Interviewer: The target is the DUF7793 domain-containing protein from Candidatus Amesbacteria: MPNQVFLGEDGFIHNIVQGDQDATAAQYIHDQTVKLASQLSVSNRPIKILSDLTDIGKVDSNARRIASNIIQETEVNKVAIFGGNRLMRHMVNLVIKATGKTDRVRYFDAFDQAISWLKS
The binder is an antibody Fv, a VH paired with a VL, and it starts as: VH: QVQLVQSGAEVKKPGASVKVSCKASGYTFTYYLMNWVRQAPGQGLEWMGNIYPKNGNTNYNEKFKNRVTMTRDTSTSTVYMELSSLRSEDTAVYYCARQNKRSFKYWGQGTLVTVSS VL: DIVMTQSPDSLAVSLGERATINCKSSQSLYDSDNGVNQLTWYQQKPGQPPKLLIYWASSRKSGVPDRFSGSGSGTDFTLTISSLQAEDVAVYYCQNNYDDTFTFGGGTKVEIK

Predicted structure:
Amino acid sequence: MPNQVFLGEDGFIHNIVQGDQDATAAQYIHDQTVKLASQLSVSNRPIKILSDLTDIGKVDSNARRIASNIIQETEVNKVAIFGGNRLMRHMVNLVIKATGKTDRVRYFDAFDQAISWLKS
Amino acid sequence: QVQLVQSGAEVKKPGASVKVSCKASGYTFTYYLMNWVRQAPGQGLEWMGNIYPKNGNTNYNEKFKNRVTMTRDTSTSTVYMELSSLRSEDTAVYYCARQNKRSFKYWGQGTLVTVSS
Amino acid sequence: DIVMTQSPDSLAVSLGERATINCKSSQSLYDSDNGVNQLTWYQQKPGQPPKLLIYWASSRKSGVPDRFSGSGSGTDFTLTISSLQAEDVAVYYCQNNYDDTFTFGGGTKVEIK
Repeated sequence: MPNQVFLGEDGFIHNIVQGDQDATAAQYIHDQTVKLASQLSVSNRPIKILSDLTDIGKVDSNARRIASNIIQETEVNKVAIFGGNRLMRHMVNLVIKATGKTDRVRYFDAFDQAISWLKS
Repeated sequence: QVQLVQSGAEVKKPGASVKVSCKASGYTFTYYLMNWVRQAPGQGLEWMGNIYPKNGNTNYNEKFKNRVTMTRDTSTSTVYMELSSLRSEDTAVYYCARQNKRSFKYWGQGTLVTVSS
Repeated sequence: DIVMTQSPDSLAVSLGERATINCKSSQSLYDSDNGVNQLTWYQQKPGQPPKLLIYWASSRKSGVPDRFSGSGSGTDFTLTISSLQAEDVAVYYCQNNYDDTFTFGGGTKVEIK
């Protein structure tokens, strides 16, 4: 399984997104993220997500919809996204803008910028 | 889609108990706290308490602490609220509501409990 | 307990006009760990359960029309309906979500003038 989802020692939910993303792959990320978010939520801890797209492949329309649904349906505090190529950055920013959550979901060029924003 | 379906209306005499059920579907039952909120006719909303279905832990409003019991059955995805020693002022619509973070995002349809002699 | 005080108790507004509802808490609702004000607004129409409109004082729930907005921080909060529609006739409640008392305001009934 190329995708990884875990709660890091930094208190952030980490998504490592690898390879082509179809509905099954995206659903795995969704289910694991909701599970970890529910644990944080019950303890009233902030839900902060770091998504690493460095090795992401092609993303189909079902995977984009599932990812957008997570953003729209969860009460996340912050989502930082980094990695990917120029086309992926453009697609991700369009999805972020369409959700209306630009104050809570952002794309960064580098890991250190993403981490700095999640800590702020 | 998330649904919370409550048991039907009840008529009780003072001194009796009532047990209202709330069946959840469309999500993982053990991931979210379930709250109970009541509303007397023509009045506002009053929080009664909540239960965490994963382990059964409860927090009760001090006003009801000695008379309310909340339980769950994870096999049927159902929470229960039992209110004992009923009085006429307990006449109200009782709602279950699923907690998302700290707000109550999904609500059951309500259960009217009427307490009369 | 955190006491939540809504004003006014009732409000009559002409169609298309602005409705403003105030909510004051007896102590700050700012949650520094989560970086949000723990204040929720609900709409309740006759014979229906409450519906969540706004969480964290100013974040609209998905599907809530843009004419609804929440503002304020700390102890003073406002729900604004920028252009009242007929379907907005309801009772509106604020709720403290900061501590485990989850206290509600007394409600504000909004009617067409």
Residues are numbered sequentially along each chain. What does the site look like?

Designer: On the target, one helix offers Val34, Lys35, Ser38, Ser41 and Val42, and a second ends in Gln72, Glu73 and Thr74. Between them lie the loop Asn44 to Pro46, strand residue Ile47 and the loop Glu75 to Asn77, with Lys101 and Arg104 at the edge. The VH covers the first helix with Tyr31 and Tyr52 and sends its CDR-H3 toward the middle. The VL works around Asn44, Asn77 and Arg104. Every structure and every binding outcome we discuss is a computer prediction; nothing has been tested at the bench.

Interviewer: Take VL W56N first. Is this variant a predicted gain, loss or neutral?

Designer: Neutral, by prediction, so the working design keeps Trp56. That CDR-L2 residue lies against Glu75, Val76, Asn77 and Arg104, and Asn56 holds none of them steadily. Meanwhile VL Tyr55 picks up a hydrogen bond to Arg104, which may offset part of the lost surface.

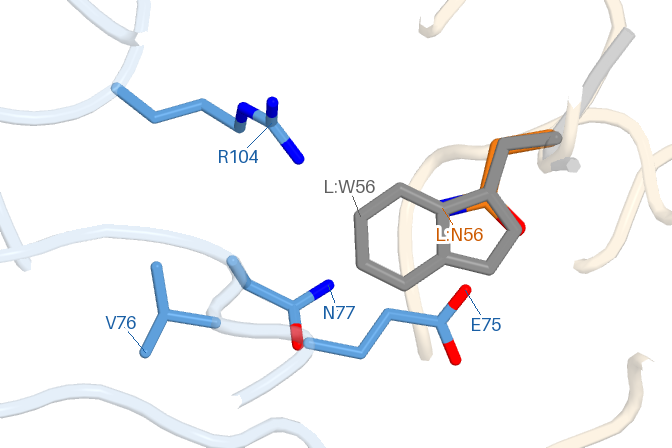
Close-up of VL W56N, with the old side chain in gray, the new one in orange and target residues Glu75, Val76, Asn77 and Arg104 in blue. These views use one predicted model apiece and draw its polar contacts as dashes; the text follows the consensus of the predictions, so the two can differ.

Interviewer: Next is VL D99S, in CDR-L3. Does it enhance predicted binding?

Designer: Yes, by a large predicted margin, and Ser99 joins the working design. The contacts don't say why: neither Asp99 nor Ser99 holds a steady contact with the target. The mutation removes a negative charge and shortens the side chain, so the effect may be indirect, but that is a guess.

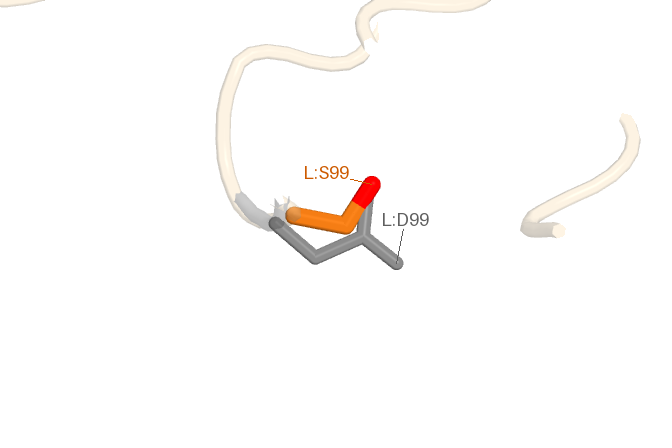
Close-up of VL D99S, where no target residue is close enough to be drawn.

Interviewer: Now VH Y52A, in CDR-H2. Does it raise predicted binding?

Designer: It doesn't; the prediction is plainly worse, and Tyr52 stays. Tyr52 rests its ring on the target's Val42, and Ala52 reaches nothing steadily. VH Lys101 also loses its backbone hydrogen bond to Ser41. The likely reason is lost nonpolar contact, since alanine is too small to cover the valine.

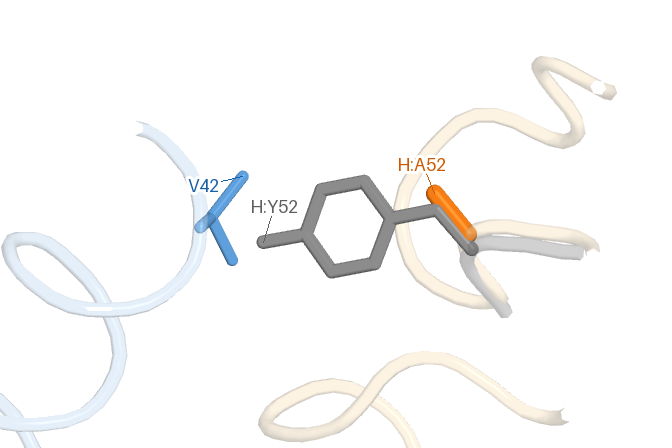
Close-up of VH Y52A beside target residue Val42.

Interviewer: VH Y31L, in CDR-H1: positive, negative or null for predicted affinity?

Designer: Null, most likely, and Tyr31 stays in the working design. Tyr31 lies over Val34, Lys35 and Ser38 of the target helix. Leu31 still covers Lys35 and Ser38 but gives up Val34. Elsewhere, VL Ser59 gains a hydrogen bond to Arg104 while VH Lys101 loses its backbone bond to Ser41. Leucine is also nonpolar and fairly large, which may be why little changes here.

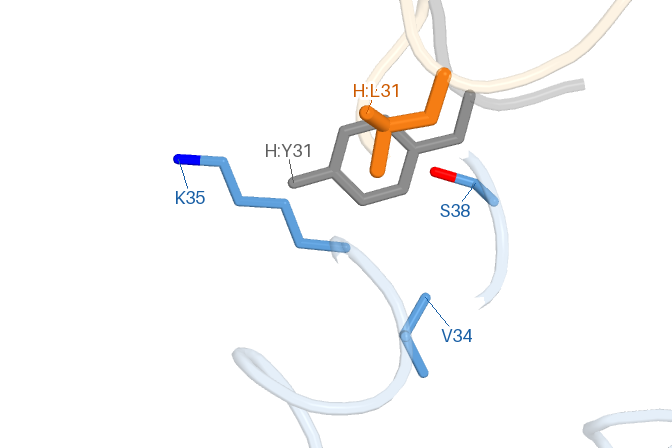
Close-up of VH Y31L with target residues Val34, Lys35 and Ser38.

Interviewer: The next variant combines three VH mutations: L33I in CDR-H1, with K105R and Y106F in CDR-H3. Gain, loss or neutral?

Designer: A predicted gain, and all three go into the working design. The contacts hardly explain it. Ile33 only grazes Val42, where Leu33 has no steady contact. Lys105 touches Glu73 and Glu75 lightly, and Arg105 touches Gln72 just as lightly. Position 106 is off the target either way. VH Lys101 now also lies against Asn44 but loses its backbone bond to Ser41. With three mutations together, none can be credited alone.

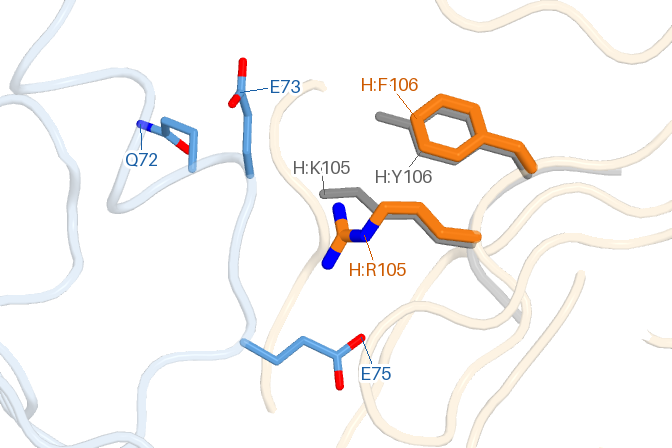
Close-up of VH K105R and Y106F near target residues Gln72, Glu73 and Glu75.

Interviewer: VH K101R keeps the positive charge in the middle of CDR-H3. Does it enhance predicted binding?

Designer: Yes, it is predicted to bind better, and Arg101 becomes part of the working design. Lys101 packs against Ser41, Asn44, Ile47 and Glu75, and its side chain hydrogen-bonds to the backbone of Arg45 and to Asn77. Arg101 keeps both bonds and the contact with Ile47, adds a side-chain bond to the backbone of Glu75, and has its own backbone bonded to Ser41. VL Ser59 gains a bond to Arg104, while VH Ser103 loses one to Glu75 and VL Trp56 moves off Glu75. Arginine can form more hydrogen bonds than lysine, which probably helps in this polar pocket.

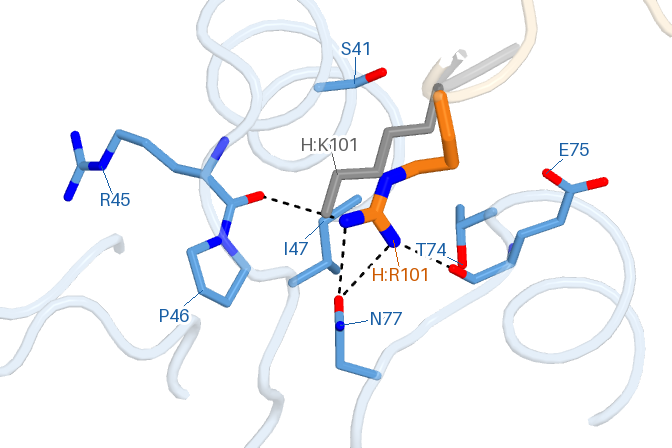
Close-up of VH K101R among target residues Ser41, Arg45, Pro46, Ile47, Thr74, Glu75 and Asn77.

Interviewer: Same position, VH R101N. Does that raise predicted binding?

Designer: It doesn't; it lowers it sharply in the prediction, and Arg101 stays. The model finds no placement for this variant that can be trusted, so its contacts can't be itemized. What is at stake is Arg101's whole set: Ser41, the backbones of Arg45 and Glu75, Ile47 and Asn77. Asparagine is polar but short and uncharged, so it probably can't replace that reach.

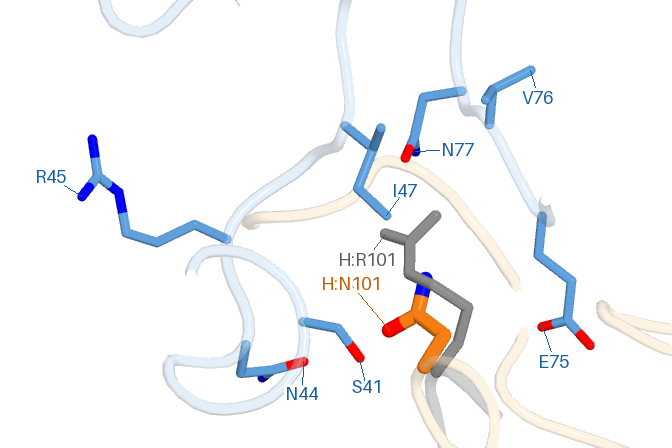
Close-up of VH R101N with target residues Ser41, Asn44, Arg45, Ile47, Glu75, Val76 and Asn77.

Interviewer: Another triple: VH Y31L, VH R105Q and VL S59R. Positive, negative or null?

Designer: Negative, most likely, so the working design is unchanged. Leu31 keeps only Ser38 of Tyr31's three contacts. Arg105 has a salt bridge with Glu75, which uncharged Gln105 merely brushes. Ser59 hydrogen-bonds to Arg104; Arg59 instead pairs with Asp103 but sits against Arg104, which carries the same charge. VH Arg101 also loses its bond to the Arg45 backbone, and VL Tyr55 loses Arg104. The blame can't be divided among the three.

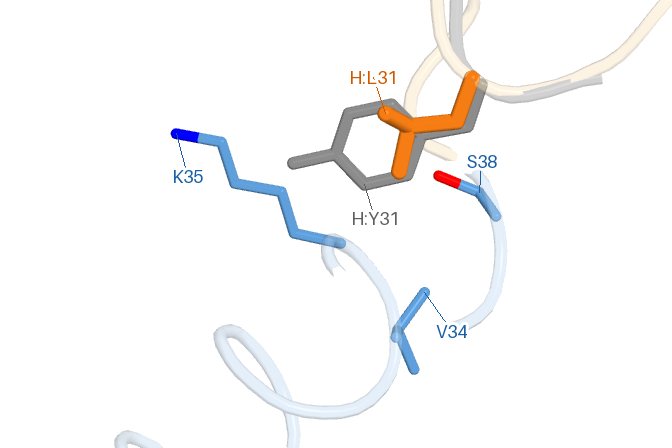
Close-up of VH Y31L, from the variant that also carries VH R105Q and VL S59R, with target residues Val34, Lys35 and Ser38.

Interviewer: Back to the center with VH R101F. Gain, loss or neutral?

Designer: A large predicted loss; Arg101 stays. Again the model gives no pose worth reading contact by contact. Phenylalanine has bulk, but its side chain can't form the hydrogen bonds arginine makes to the Arg45 and Glu75 backbones, and that is the probable problem.

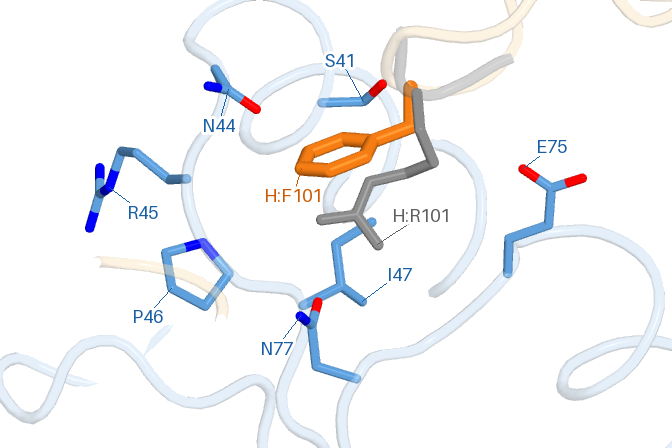
Close-up of VH R101F, with the variant laid onto the earlier design's pose, near target residues Ser41, Asn44, Arg45, Pro46, Ile47, Glu75 and Asn77.

Interviewer: On the light chain, N34L in CDR-L1. Does it enhance predicted binding?

Designer: No, it reduces it severely in the prediction, and Asn34 stays. Asn34 hydrogen-bonds to Asn44, both side chain and backbone, uses its own backbone to bond Asn77, and lies against Pro46. Leu34 touches Asn44, Arg45 and Pro46 but makes none of those bonds. VH Arg102 also leaves Asn44, and VL Trp56 leaves Asn77. A nonpolar side chain can't satisfy a polar asparagine, which likely accounts for much of the drop.

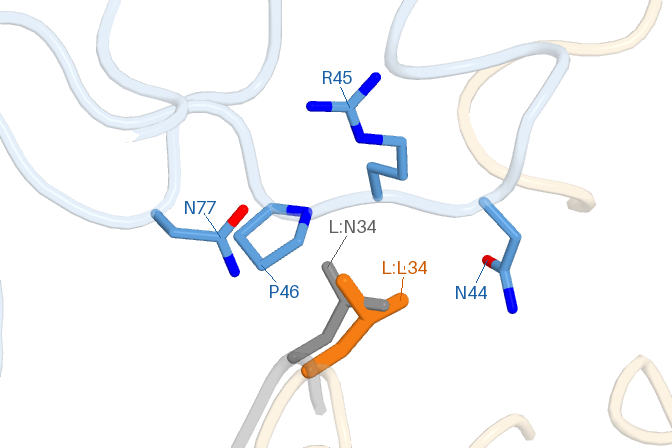
Close-up of VL N34L with target residues Asn44, Arg45, Pro46 and Asn77.

Interviewer: Three more together: VH Y31G, VL V36I and VL Y55L. Do they raise predicted binding?

Designer: They don't; predicted binding falls a long way, and none is kept. Gly31 only skims Ser38 and Val42, though neighboring Tyr32 moves onto Ser38. Ile36 grazes Asn77, where Val36 has no steady contact. Tyr55 packs on Glu75 and Arg104 and hydrogen-bonds to Arg104; Leu55 barely meets Glu75. VH Arg101 gains contact with Ser41 but loses its bond to the Arg45 backbone, and VL Trp56 leaves Asn77. Losing two tyrosine contacts at once is a plausible cause, but the mutations aren't separated.

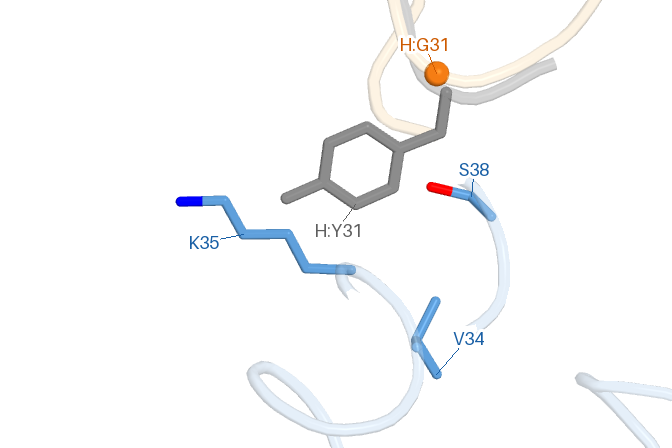
Close-up of VH Y31G, from the variant that also carries VL V36I and Y55L, with target residues Val34, Lys35 and Ser38.

Interviewer: Now three neighbors in CDR-H3: VH N100D, R101H and R102K. How do you rate them?

Designer: Negative, most likely, and strongly so; the working design stands. No reliable pose emerges. Beforehand, Asn100 lightly touches Glu73 and Glu75, Arg101 makes its central bonds, and Arg102 lies against Asn44. Asp100 would put a negative charge near two glutamates, and His101 is shorter than arginine. Either could hurt, and the variant can't tell us which does.

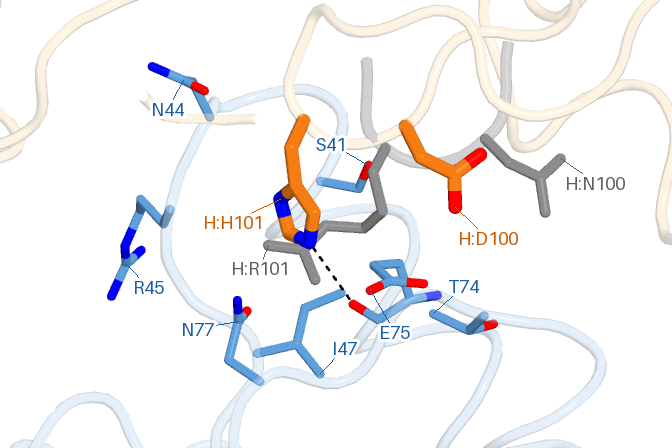
Close-up of VH N100D and R101H near target residues Ser41, Asn44, Arg45, Ile47, Thr74, Glu75 and Asn77.

Interviewer: VH S103N, also in CDR-H3. Gain, loss or neutral?

Designer: Neutral in the prediction, so Ser103 stays. Ser103 just touches Glu75, while Asn103 hydrogen-bonds to it. VH Asn100 gains a bond to Glu75 as well, and VL Trp56 packs there, but VL Tyr55 comes off Arg104. The extra contacts don't translate into a predicted improvement, and the contacts alone don't settle why.

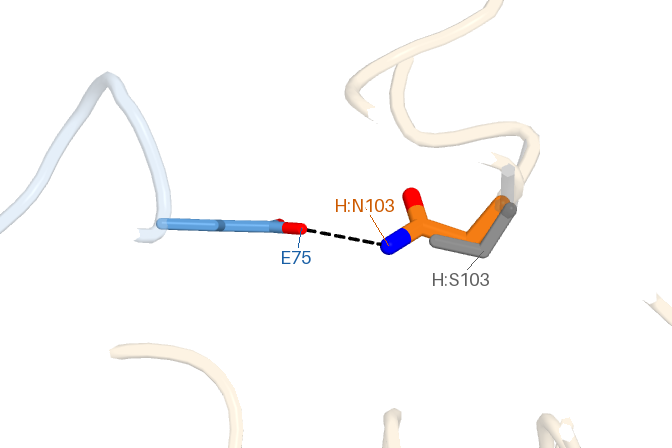
Close-up of VH S103N beside target residue Glu75.

Interviewer: And VH R105K? Does it enhance predicted binding?

Designer: No, predicted binding is essentially unaltered, and Arg105 stays. Arg105 and Lys105 each form a salt bridge with Glu75. Both are long and positively charged, which probably explains the tie.

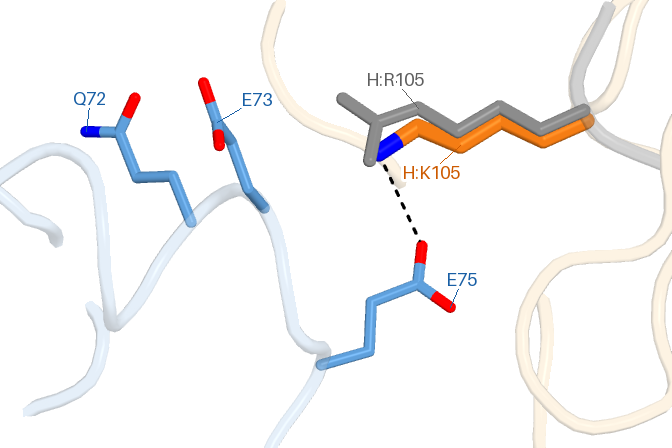
Close-up of VH R105K with target residues Gln72, Glu73 and Glu75.

Interviewer: One VH mutation, N100A, comes with two in the VL's CDR-L1, D33S and Q38L. Do they raise predicted binding?

Designer: They don't; they lower it heavily in the prediction, and none is carried forward. The direct changes look small. Ala100 skims Ser41 and Glu75 where Asn100 skims Glu73 and Glu75. Ser33 brushes Asn44 and Pro46 where Asp33 brushes Pro46, and position 38 grazes Asn44 either way. VH Arg101 packs on Ser41 but loses its bond to the Arg45 backbone, and VL Trp56 leaves Asn77. Those shifts may matter, yet they don't clearly explain so large a drop or single out a mutation.

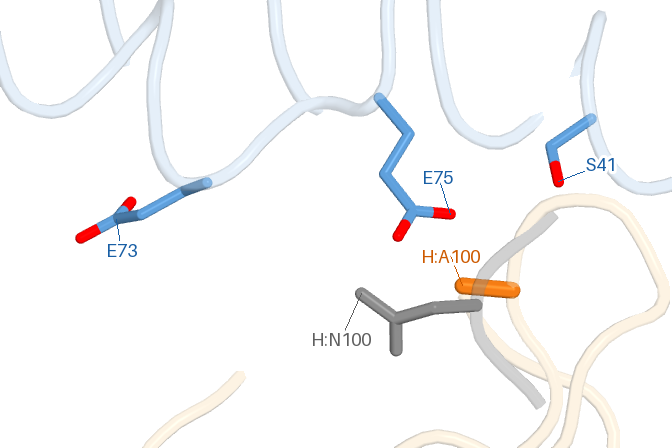
Close-up of VH N100A, from the variant that also carries VL D33S and Q38L, with target residues Ser41, Glu73 and Glu75.

Interviewer: VH Y31L again, now alone on the current working design. Positive, negative or null?

Designer: Negative, most likely, so Tyr31 stays. Leu31 holds only Ser38 and loses Val34 and Lys35. In the earlier background it also keeps Lys35, and the prediction there is null. The smaller footprint probably costs more here.

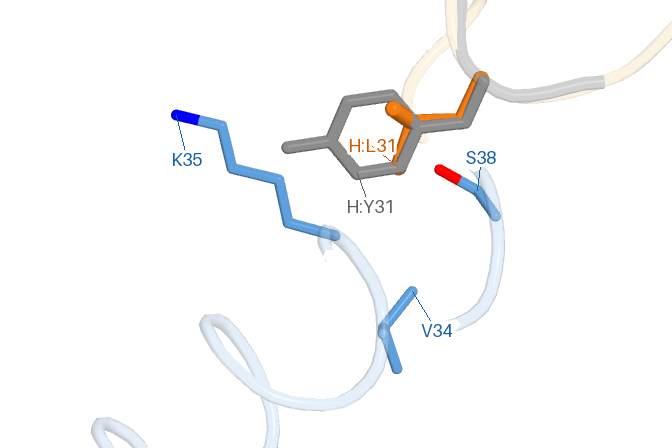
Close-up of VH Y31L on the later working design, with target residues Val34, Lys35 and Ser38.

Interviewer: So which design ends up best?

Designer: The one carrying VL D99S and VH L33I, K101R, K105R and Y106F. It is predicted to bind far better than the start, with a confidently modelled interface: VH: QVQLVQSGAEVKKPGASVKVSCKASGYTFTYYIMNWVRQAPGQGLEWMGNIYPKNGNTNYNEKFKNRVTMTRDTSTSTVYMELSSLRSEDTAVYYCARQNRRSFRFWGQGTLVTVSS VL: DIVMTQSPDSLAVSLGERATINCKSSQSLYDSDNGVNQLTWYQQKPGQPPKLLIYWASSRKSGVPDRFSGSGSGTDFTLTISSLQAEDVAVYYCQNNYSDTFTFGGGTKVEIK

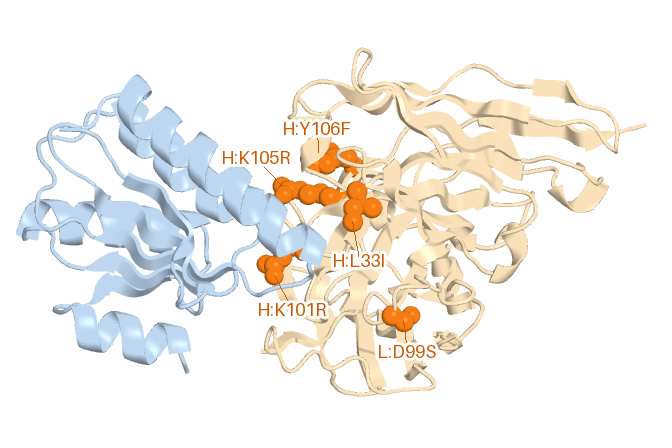
The whole final complex, with the target in pale blue, the binder in pale orange and the side chains that differ from the start as orange spheres.

Interviewer: What does this target want from a binder?

Designer: Above all, the predictions favor arginine at VH 101, long and able to hydrogen-bond to the Arg45 and Glu75 backbones and to Asn77. Lysine is a weaker second; asparagine and phenylalanine fare far worse, as does histidine in a triple. At VL 34 they favor asparagine, which bonds Asn44, over nonpolar leucine.

On the first helix, they favor broad aromatic side chains: tyrosine at VH 52 against Val42, and at VH 31 over Val34, Lys35 and Ser38. Leucine at 31 ranges from tolerated to worse, depending on the background. At VH 105, facing Glu75, either arginine or lysine serves; glutamine appears only in a losing triple. VH 103 accepts serine or asparagine.

Around Arg104, keeping VL Tyr55 and Ser59 looks prudent, as does avoiding added positive charge, though both hints come from combined mutations. Trp56 looks replaceable in the starting background and is untested later. Finally, serine at VL 99 is strongly favored over aspartate without touching the target, a reminder that a contact list doesn't capture everything the prediction responds to.